The starting design is an antibody Fv, with paired heavy and light variable domains, set against the protein ETS-domain lacking from Nymphalidae, or possibly one domain of it.

Target sequence: MPTQARCDRVPPASCDTWGVDLRALQEDDLPLDPRRWSRLEAGRWVSVRGGRPERFPMNGKALCLMTMDMFRAREPEHGLNIYQDFRRRLGKALALQELLEKLSK

Starting design: VH: EVKLVESGPELKKPGETVKISCKASGFGFTYSYTNWVKQAPGKGLKWMGWISTETGSPTYADDFKGRFAFSLETSASTAYLQINNLKNEDTATYFCAREESDDAPLGYWGQGTTLTVSS VL: DIVMTQAPATLSVTPGDRVSLSCRASQSVNLFLYWYQQKSHESPRLLLKYVSTLASGIPSRFSGSGSGSDFTLTINSVEPEDVGMYYCQNAFSLPYTFGGGTKLEIK

Computed backbone of the complex, before any changes:
């Protein structure tokens, strides 16, 4: 049984099939899964982390194709930390996706 | 099905100003930049820059810093391209373009606005 | 800026021909290479994403290959409706840049 609040206390669009409140897992106002980020959301995310958004004209799906070295080349001072934050968020989203798929079986 | 509809053809004289509109309609879950692309008669495509539909902050390619201004009217879902102090070399078709949801940064295109600048 | 160079400038073909259009980047664009078709008096239309992924509604006779700085658009069997201009585009960095285009025409 999920440990979070029931869907009746959360807008239905924020619940998954099991009544899990996915908003409780979010760190900020960005989609939990970075693959769902728009180009604007990705730019905002870069800016908050000290980078220049115009150096990363990609949405979240496109950022998945970028290597650590590509991030570092575009932002020598902040690129490593930006890359690591992206991969951390992606890793969490992939792990959650796998869990929810298993629970729906 | 984002649809981009641009304003009609313009005939201008050197030194005048033009303002081209690009109205977005339809629905998408992805907010994106509105891009502007120039195509001179018989020539290729040249990216002019983009404007954030969230903040209204423009970015211009180097050749378009100066006489060119991007702006928005968010309540009307409309982006604008203004060209001041028109020159003969501004004669071109101007396209607006927006991101397609499966990561095509120029996935949706307006029909183009033809601008003719002549004395 | 990343300069995109296309060849040939014009390609005259017979329907049914297999044709290849070249696109070269002055710097690596990795996989961030897009192809567009522009028919006479029309807006550009997206053909291929990420070098080789067909855009929605694009016939399977179109394909793309390459990586880094050398790319090819192939039309396996040209149809009369394929007449037009073909552009490659860098989307790896700003400014976005296009090649000069290849004109495809029927003999």
């Amino acid at each position: 049984m999920p440990t979070q609040a029931r869907c009746d206390r959360v807008p239905p669009a924020s619940c998954d099939t099991w009544g899990v409140d996915l908003r409780a897992l979010q760190e900020d106002d960005l989609p939990l899964d970075p693959r769902r980020w728009s180009r604007l959301e990705a730019g905002r995310w870069v800016s908050v982390r000290g980078g220049r958004p115009e150096r990363f004209p990609m949405n979240g799906k496109a950022l998945c194709l970028m290597t650590m070295d590509m991030f570092r080349a575009r932002e020598p001072e902040h690129g490593l930390n930006i890359y690591q934050d992206f991969r951390r968020r992606l890793g969490k989203a992939l792990a959650l996706q796998e869990l929810l798929e298993k629970l729906s079986k | 099905e984002v649809k981009l509809v641009e304003s009609g053809p313009e005939l201008k004289k050197p030194g005048e100003t033009v303002k081209i509109s690009c109205k977005a309609s339809g629905f998408g879950f992805t907010y994106s930049y509105t891009n502007w692309v120039k195509q001179a008669p018989g020539k290729g495509l040249k990216w002019m820059g983009w404007i954030s539909t969230e903040t209204g902050s423009p970015t211009y390619a180097d050749d378009f810093k100066g006489r060119f201004a991007f702006s928005l009217e968010t309540s009307a879902s409309t982006a604008y391209l203004q060209i001041n102090n028109l020159k003969n070399e501004d004669t071109a078709t101007y396209f607006c373009a927006r991101e397609e949801s499966d990561d095509a940064p120029l996935g949706y295109w307006g029909q183009g606005t033809t601008l003719t600048v002549s004395s | 800026d990343i300069v995109m160079t296309q060849a040939p400038a014009t390609l005259s073909v017979t329907p049914g021909d297999r044709v290849s259009l070249s696109c070269r980047a002055s710097q690596s664009v990795n996989l961030f290479l897009y192809w567009y078709q522009q028919k006479s008096h029309e807006s550009p239309r997206l053909l291929l994403k990420y070098v080789s992924t067909l855009a929605s509604g694009i016939p399977s006779r179109f394909s793309g290959s390459g990586s880094g700085s050398d790319f090819t658009l192939t039309i396996n069997s040209v149809e009369p409706e394929d007449v037009g201009m073909y552009y490659c585009q860098n989307a790896f960095s700003l400014p976005y840049t296009f090649g000069g285009g290849t004109k495809l025409e029927i003999k």

All structures and binding effects described here are computed predictions, not measurements. Binder residues carry H: or L: for the heavy or light chain, target residues have no prefix, and numbering runs sequentially along each chain.

The heavy chain gathers around the target's R39, with H:Y33, H:W50 and H:P105 resting against it and H:E99 and H:D103 forming salt bridges to it. H:E54 pairs with R44, and H:D102 with K61. The light chain covers a greasier surface: L:F32 meets M58, A62, L65 and M66, L:F92 meets M70 and R74, and L:Y96 lies on P57. Each variant is made from the best design so far and compared with it.

Does the variant with H:S52V and L:Y96W represent a predicted improvement in binding?

Result: No, a regression. H:V52 only grazes L40, as the serine did. L:W96 still lies on P57 but loses the tyrosine's hydrogen bond to that residue's backbone. The larger ring may fit less well, though either mutation could be responsible.

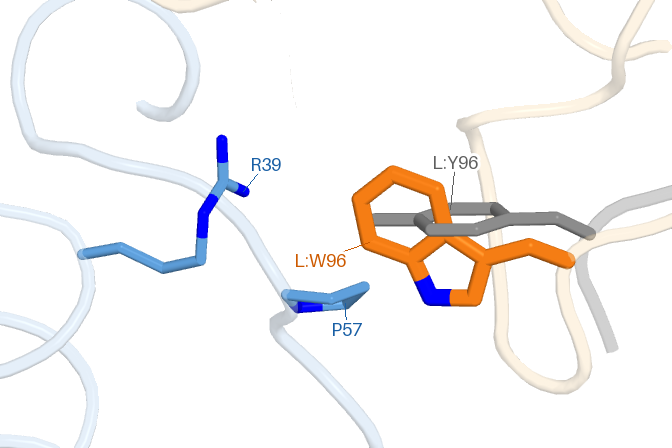
L:Y96W beside the target's R39 and P57, with the old side chain gray, the new one orange and target residues blue. Here and below, any dashes link polar atoms that lie close in one sampled model; the text goes by what most predictions agree on, which may be fewer bonds.

Which direction does predicted affinity move with H:S52T and L:S93M?

Result: Sharply downward. The serines had little contact, H:S52 with L40 and L:S93 with P57 and R74. The variant cannot be placed reliably on the target, and those faint contacts do not explain why.

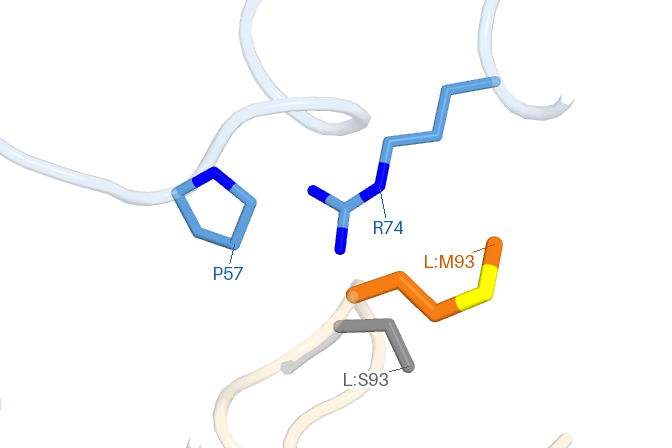
L:S93M with the target's P57 and R74.

Are H:D102G and L:Y96D predicted to strengthen or weaken binding?

Result: To weaken it greatly, leaving the binding position uncertain. Glycine cannot form the salt bridge to K61, and aspartate replaces the ring on P57 with a charge, probably a poor partner for nonpolar proline.

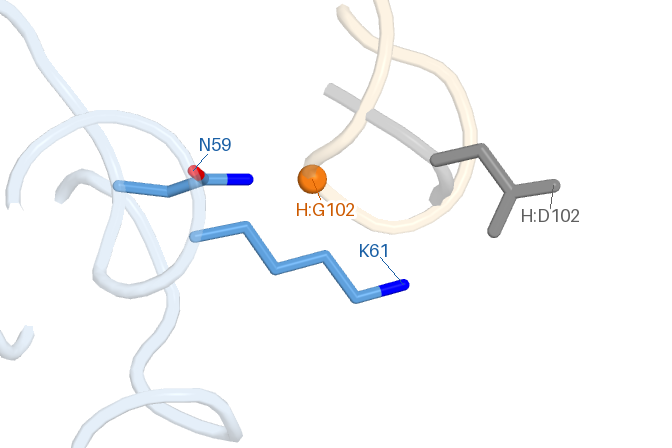
H:D102G with N59 and K61, the variant laid onto the earlier design's pose.

Is the design predicted to be a worse binder after H:Y31R and H:S32Y?

Result: No, it is predicted to bind far better. The old residues only brushed S38 and L40. Now H:R31 makes a backbone hydrogen bond to S38, and H:Y32 rests against the same residue. H:E99 gains contact with S38 and a hydrogen bond to the backbone of R39, while H:E54 settles against R44. The pair seems to seat the heavy chain more snugly, and both mutations are carried forward.

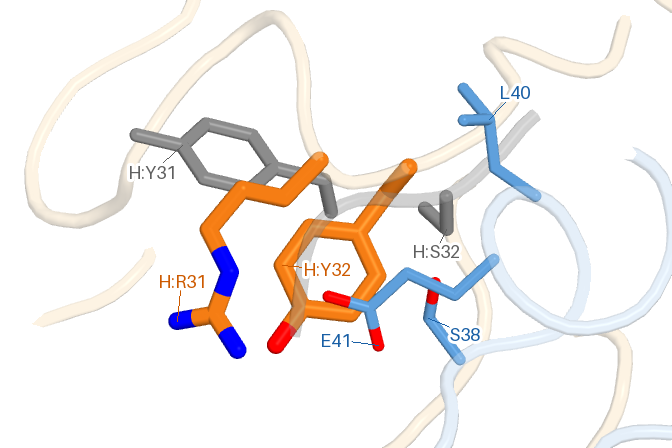
H:Y31R and H:S32Y with the target's S38, L40 and E41.

Are H:A104L and L:Y50R expected to let the binder engage the target more strongly?

Result: No, much less strongly. The binder shifts position, and H:L104 reaches M58 where alanine only skimmed R39. L:R50 keeps contact with L65 but loses the tyrosine's packing and hydrogen bond at A62. A flexible, charged side chain may suit this nonpolar patch poorly.

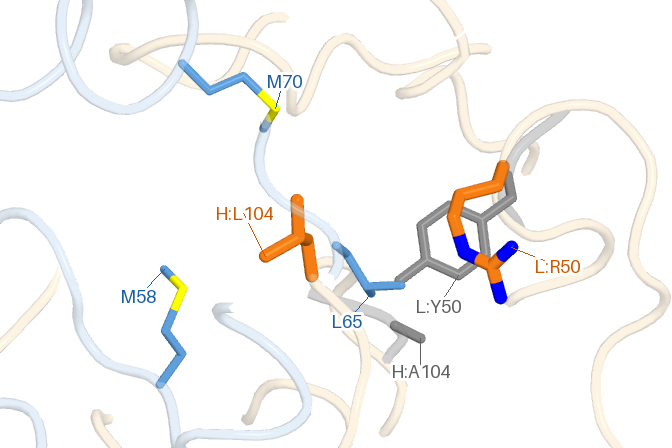
L:Y50R and H:A104L with M58, L65 and M70, the old binder laid onto the new pose.

Does the variant with H:D102S and H:D103S improve predicted binding?

Result: No, it is a large regression, with no dependable model of the complex. H:D102 paired with K61, while H:D103 leaned on K61 and hydrogen-bonded to N59. Removing both acids from beside a lysine may cost too much attraction.

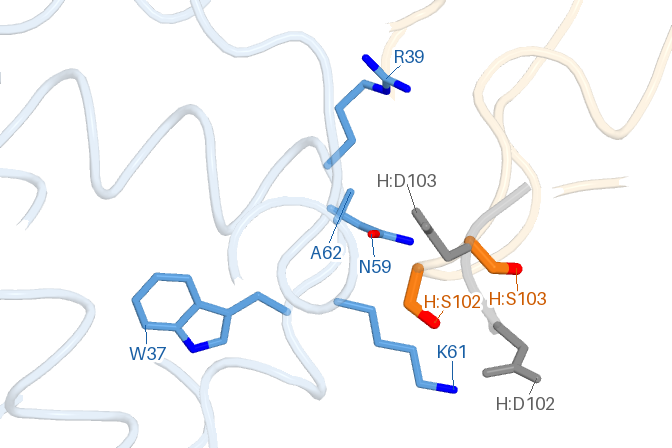
H:D103S and H:D102S with the target's W37, R39, N59, K61 and A62.

Which way does computed affinity move with H:D102T and L:Y96F?

Result: Upward. H:T102 trades the K61 salt bridge for a backbone hydrogen bond to N59. L:F96 stays on P57, giving up the tyrosine's hydrogen bonds to R39 and the P57 backbone. These polar contacts are evidently dispensable in this combination, though neither mutation can be credited alone. Both are carried forward.

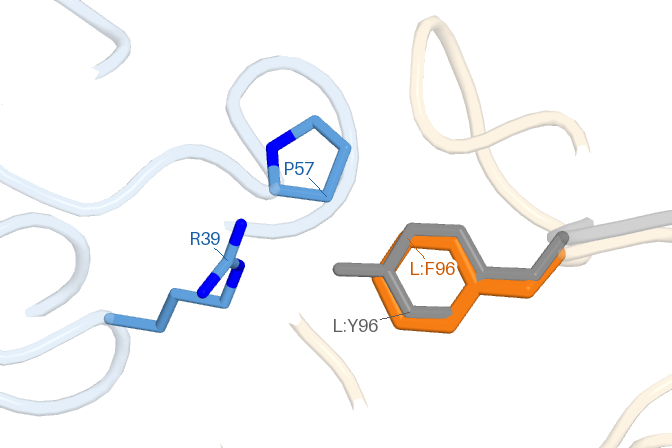
L:Y96F with the target's R39 and P57.

Are H:R31Y and H:Y32S predicted to strengthen or weaken binding?

Result: To weaken it considerably. In the best design so far, H:R31 forms a salt bridge with E41 and hydrogen bonds with R36 and S38, while H:Y32 rests on S38. Restoring the original residues erases these contacts, along with some light-chain packing on L65 and M70. New contacts from H:D103 to K61 and L:F92 to M58 do not compensate, which supports the value of the arginine and tyrosine as a pair.

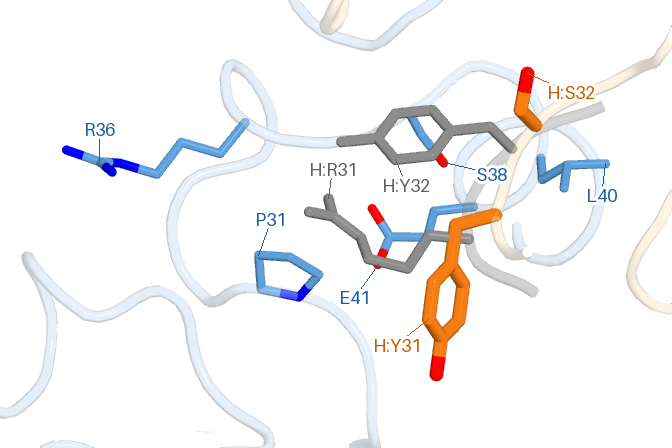
H:R31Y and H:Y32S with the target's P31, R36, S38, L40 and E41.

Is the design a worse binder, by prediction, after H:Y33F and H:E100D?

Result: Yes, much worse. H:F33 still lies against R39 and L40, and H:D100 loses only a marginal contact with N59. However, H:R31 loses its hydrogen bonds to R36 and S38, and H:Y32 leaves S38. These conservative mutations seem to act by unsettling their neighbours.

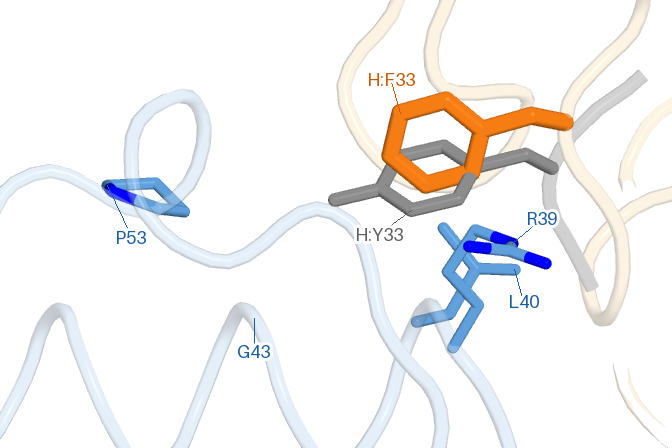
H:Y33F with the target's R39, L40, G43 and P53.

Will H:W50H and H:S52D give stronger modelled engagement with the target?

Result: No, weaker. H:H50 gains a hydrogen bond to R39, and H:D52 now presses on L40 and forms a salt bridge with R44. But the tryptophan's packing on P57 disappears, as does that of H:E54 on L40. The new polar contacts apparently do not repay the lost packing.

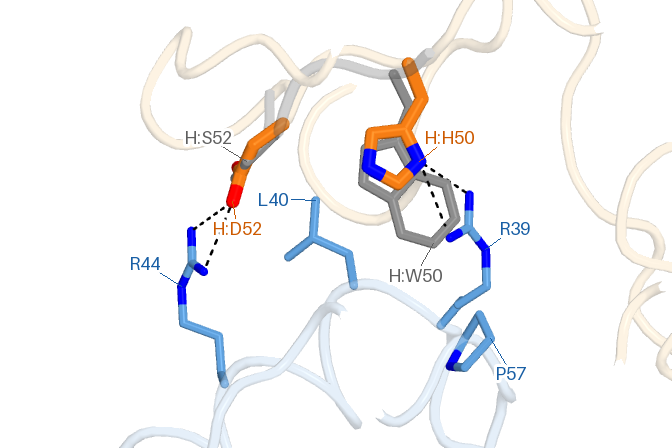
H:S52D and H:W50H with the target's R39, L40, R44 and P57.

Do H:S52Y and L:F96L represent an improvement in predicted binding?

Result: No, a severe regression, and the binder's placement is in doubt. Tyrosine adds bulk where serine just reached L40, and leucine removes the flat ring from P57. Either could disturb the fit.

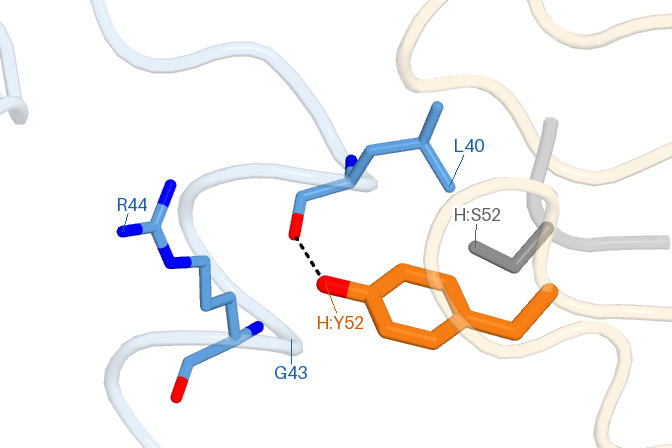
H:S52Y with the target's L40, G43 and R44.

Where does predicted affinity go with L:Y34R and L:F92L?

Result: Steeply downward, with no trustworthy pose. L:Y34 sat at the fringe of R39, so an arginine there may bring like charges together. Leucine may also cover M70 and R74 less well than the phenylalanine ring did.

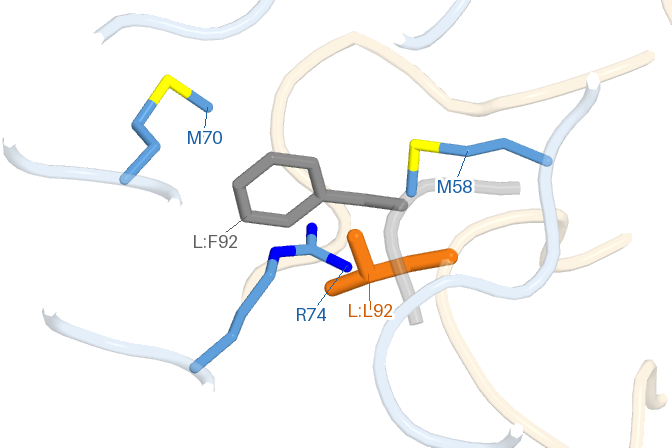
L:F92L with the target's M58, M70 and R74.

Are H:E99Q and H:T102Y predicted to strengthen or weaken binding?

Result: To weaken it greatly, and the complex is too uncertain to read. Glutamine keeps roughly the shape of H:E99 but lacks the charge for its salt bridge with R39, a plausible cause. Tyrosine also adds bulk where H:T102 bonded to N59.

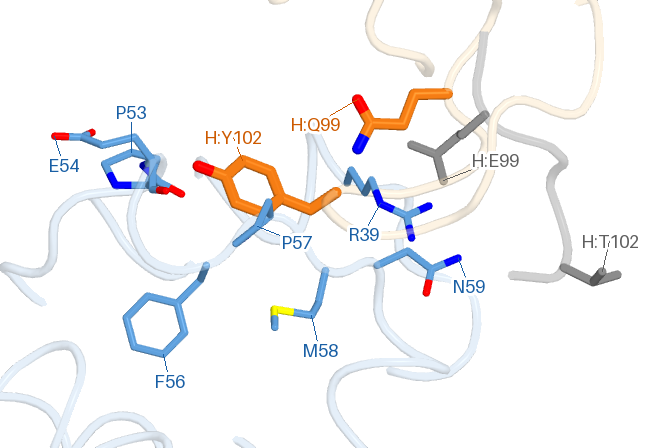
H:T102Y and H:E99Q with R39, P53, E54, F56, P57, M58 and N59, the variant laid onto the earlier design's pose.

Is the design expected to be a worse binder after H:P105T and L:A91M?

Result: Yes, far worse, and no clear binding position emerges. H:P105 rested on R39 and may have stiffened its loop. L:A91 lay just within reach of P57 and M58, where methionine may lack room.

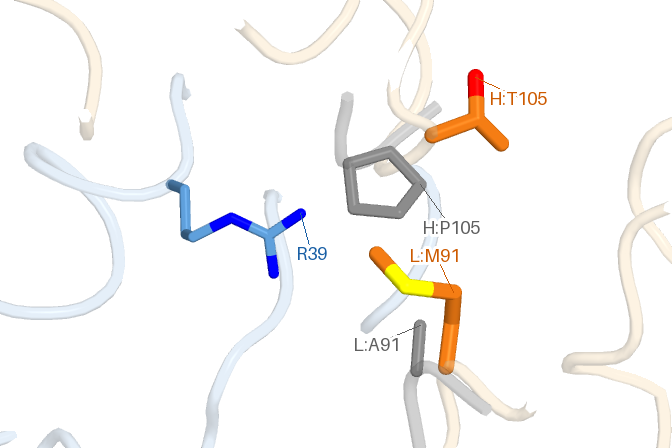
L:A91M and H:P105T with the target's R39.

Are L:F92E and L:F96V expected to let the binder engage more strongly?

Result: No, far less strongly. L:E92 keeps the backbone hydrogen bond to R74 and adds a salt bridge, but loses the ring's packing on M70 and R74. L:V96 no longer holds P57, and H:E54 loses packing on R44. Although L:F32 picks up M70, a salt bridge seems a poor exchange for two aromatic rings.

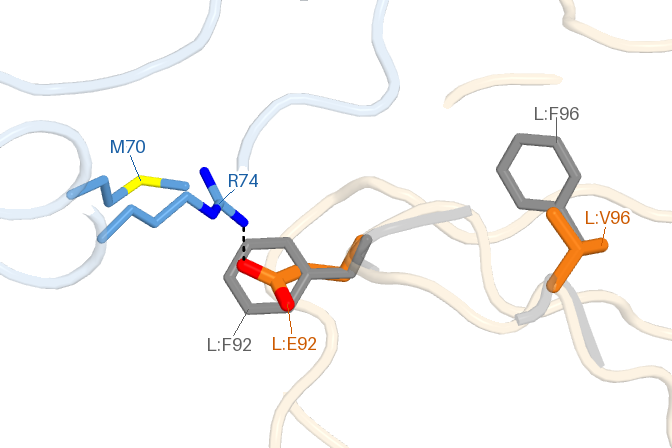
L:F92E and L:F96V with M70 and R74, the old binder laid onto the new pose.

Does the variant with H:E99P and L:Y50N improve computed binding?

Result: No, it is a major regression, without a reliable pose. Proline cannot reproduce the glutamate's salt bridge to R39, and asparagine offers A62 and L65 little nonpolar surface. Both losses may contribute.

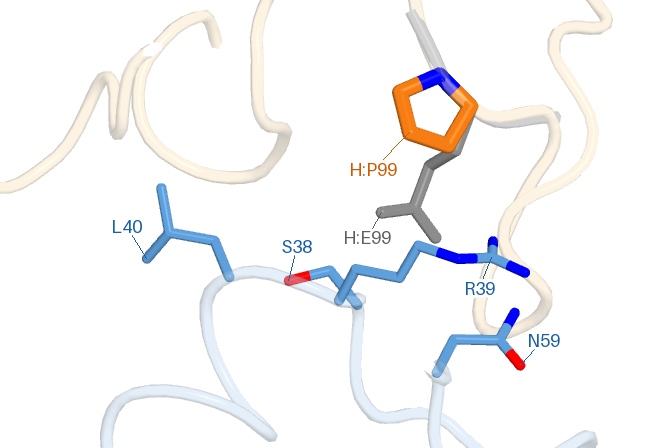
H:E99P with S38, R39, L40 and N59, the variant laid onto the earlier design's pose.

Which direction does predicted affinity move with H:S52T and L:S93G?

Result: Far downward, and the binder's position is unresolved. The serines' light contacts with L40, P57 and R74 offer no explanation. Both variants containing H:S52T fare badly, casting suspicion on it, but both also replace L:S93.

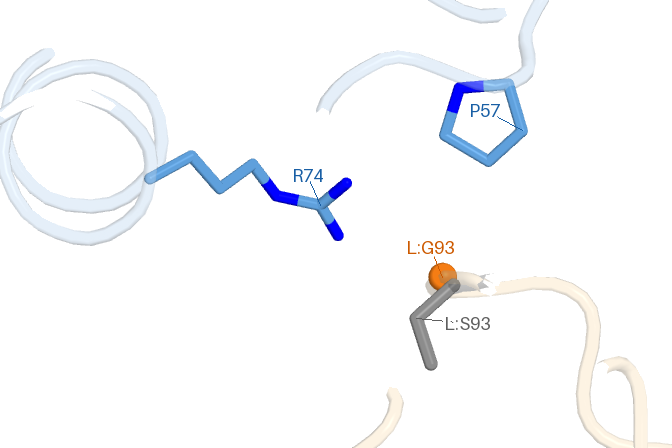
L:S93G with the target's P57 and R74.

The best design overall carries H:Y31R, H:S32Y, H:D102T and L:Y96F. It is predicted to bind far better than the start, with a confidently modelled interface.

Final design: VH: EVKLVESGPELKKPGETVKISCKASGFGFTRYYTNWVKQAPGKGLKWMGWISTETGSPTYADDFKGRFAFSLETSASTAYLQINNLKNEDTATYFCAREESTDAPLGYWGQGTTLTVSS VL: DIVMTQAPATLSVTPGDRVSLSCRASQSVNLFLYWYQQKSHESPRLLLKYVSTLASGIPSRFSGSGSGSDFTLTINSVEPEDVGMYYCQNAFSLPFTFGGGTKLEIK

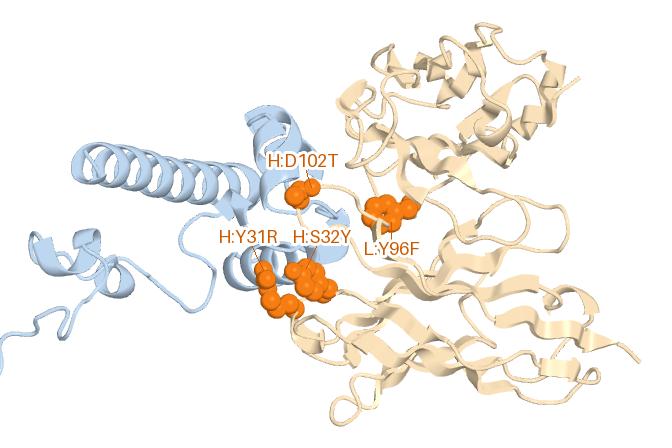
The whole final complex, with the target pale blue, the binder pale orange and side chains that differ from the start as orange spheres.

For this target, the predictions favor a polar grip on the stretch from R36 to R44: arginine at H:31 reaching E41, tyrosine at H:32 against S38, and glutamates at H:99 and H:54 facing R39 and R44. H:Y33 and H:P105 pack around R39, and threonine suits H:102 near N59 when combined with L:F96. Across the nonpolar surface they favor aromatic rings, with H:W50 and L:F96 on P57, L:F32 and L:Y50 around A62 and L65, and L:F92 on M70 and R74.

They disfavor trading those rings for small or charged side chains, removing the acid at H:99, and replacing lightly touching residues such as H:S52, L:A91 and L:S93, even when a new salt bridge appears. Because every variant pairs two mutations, these preferences are firmer for combinations than for single positions.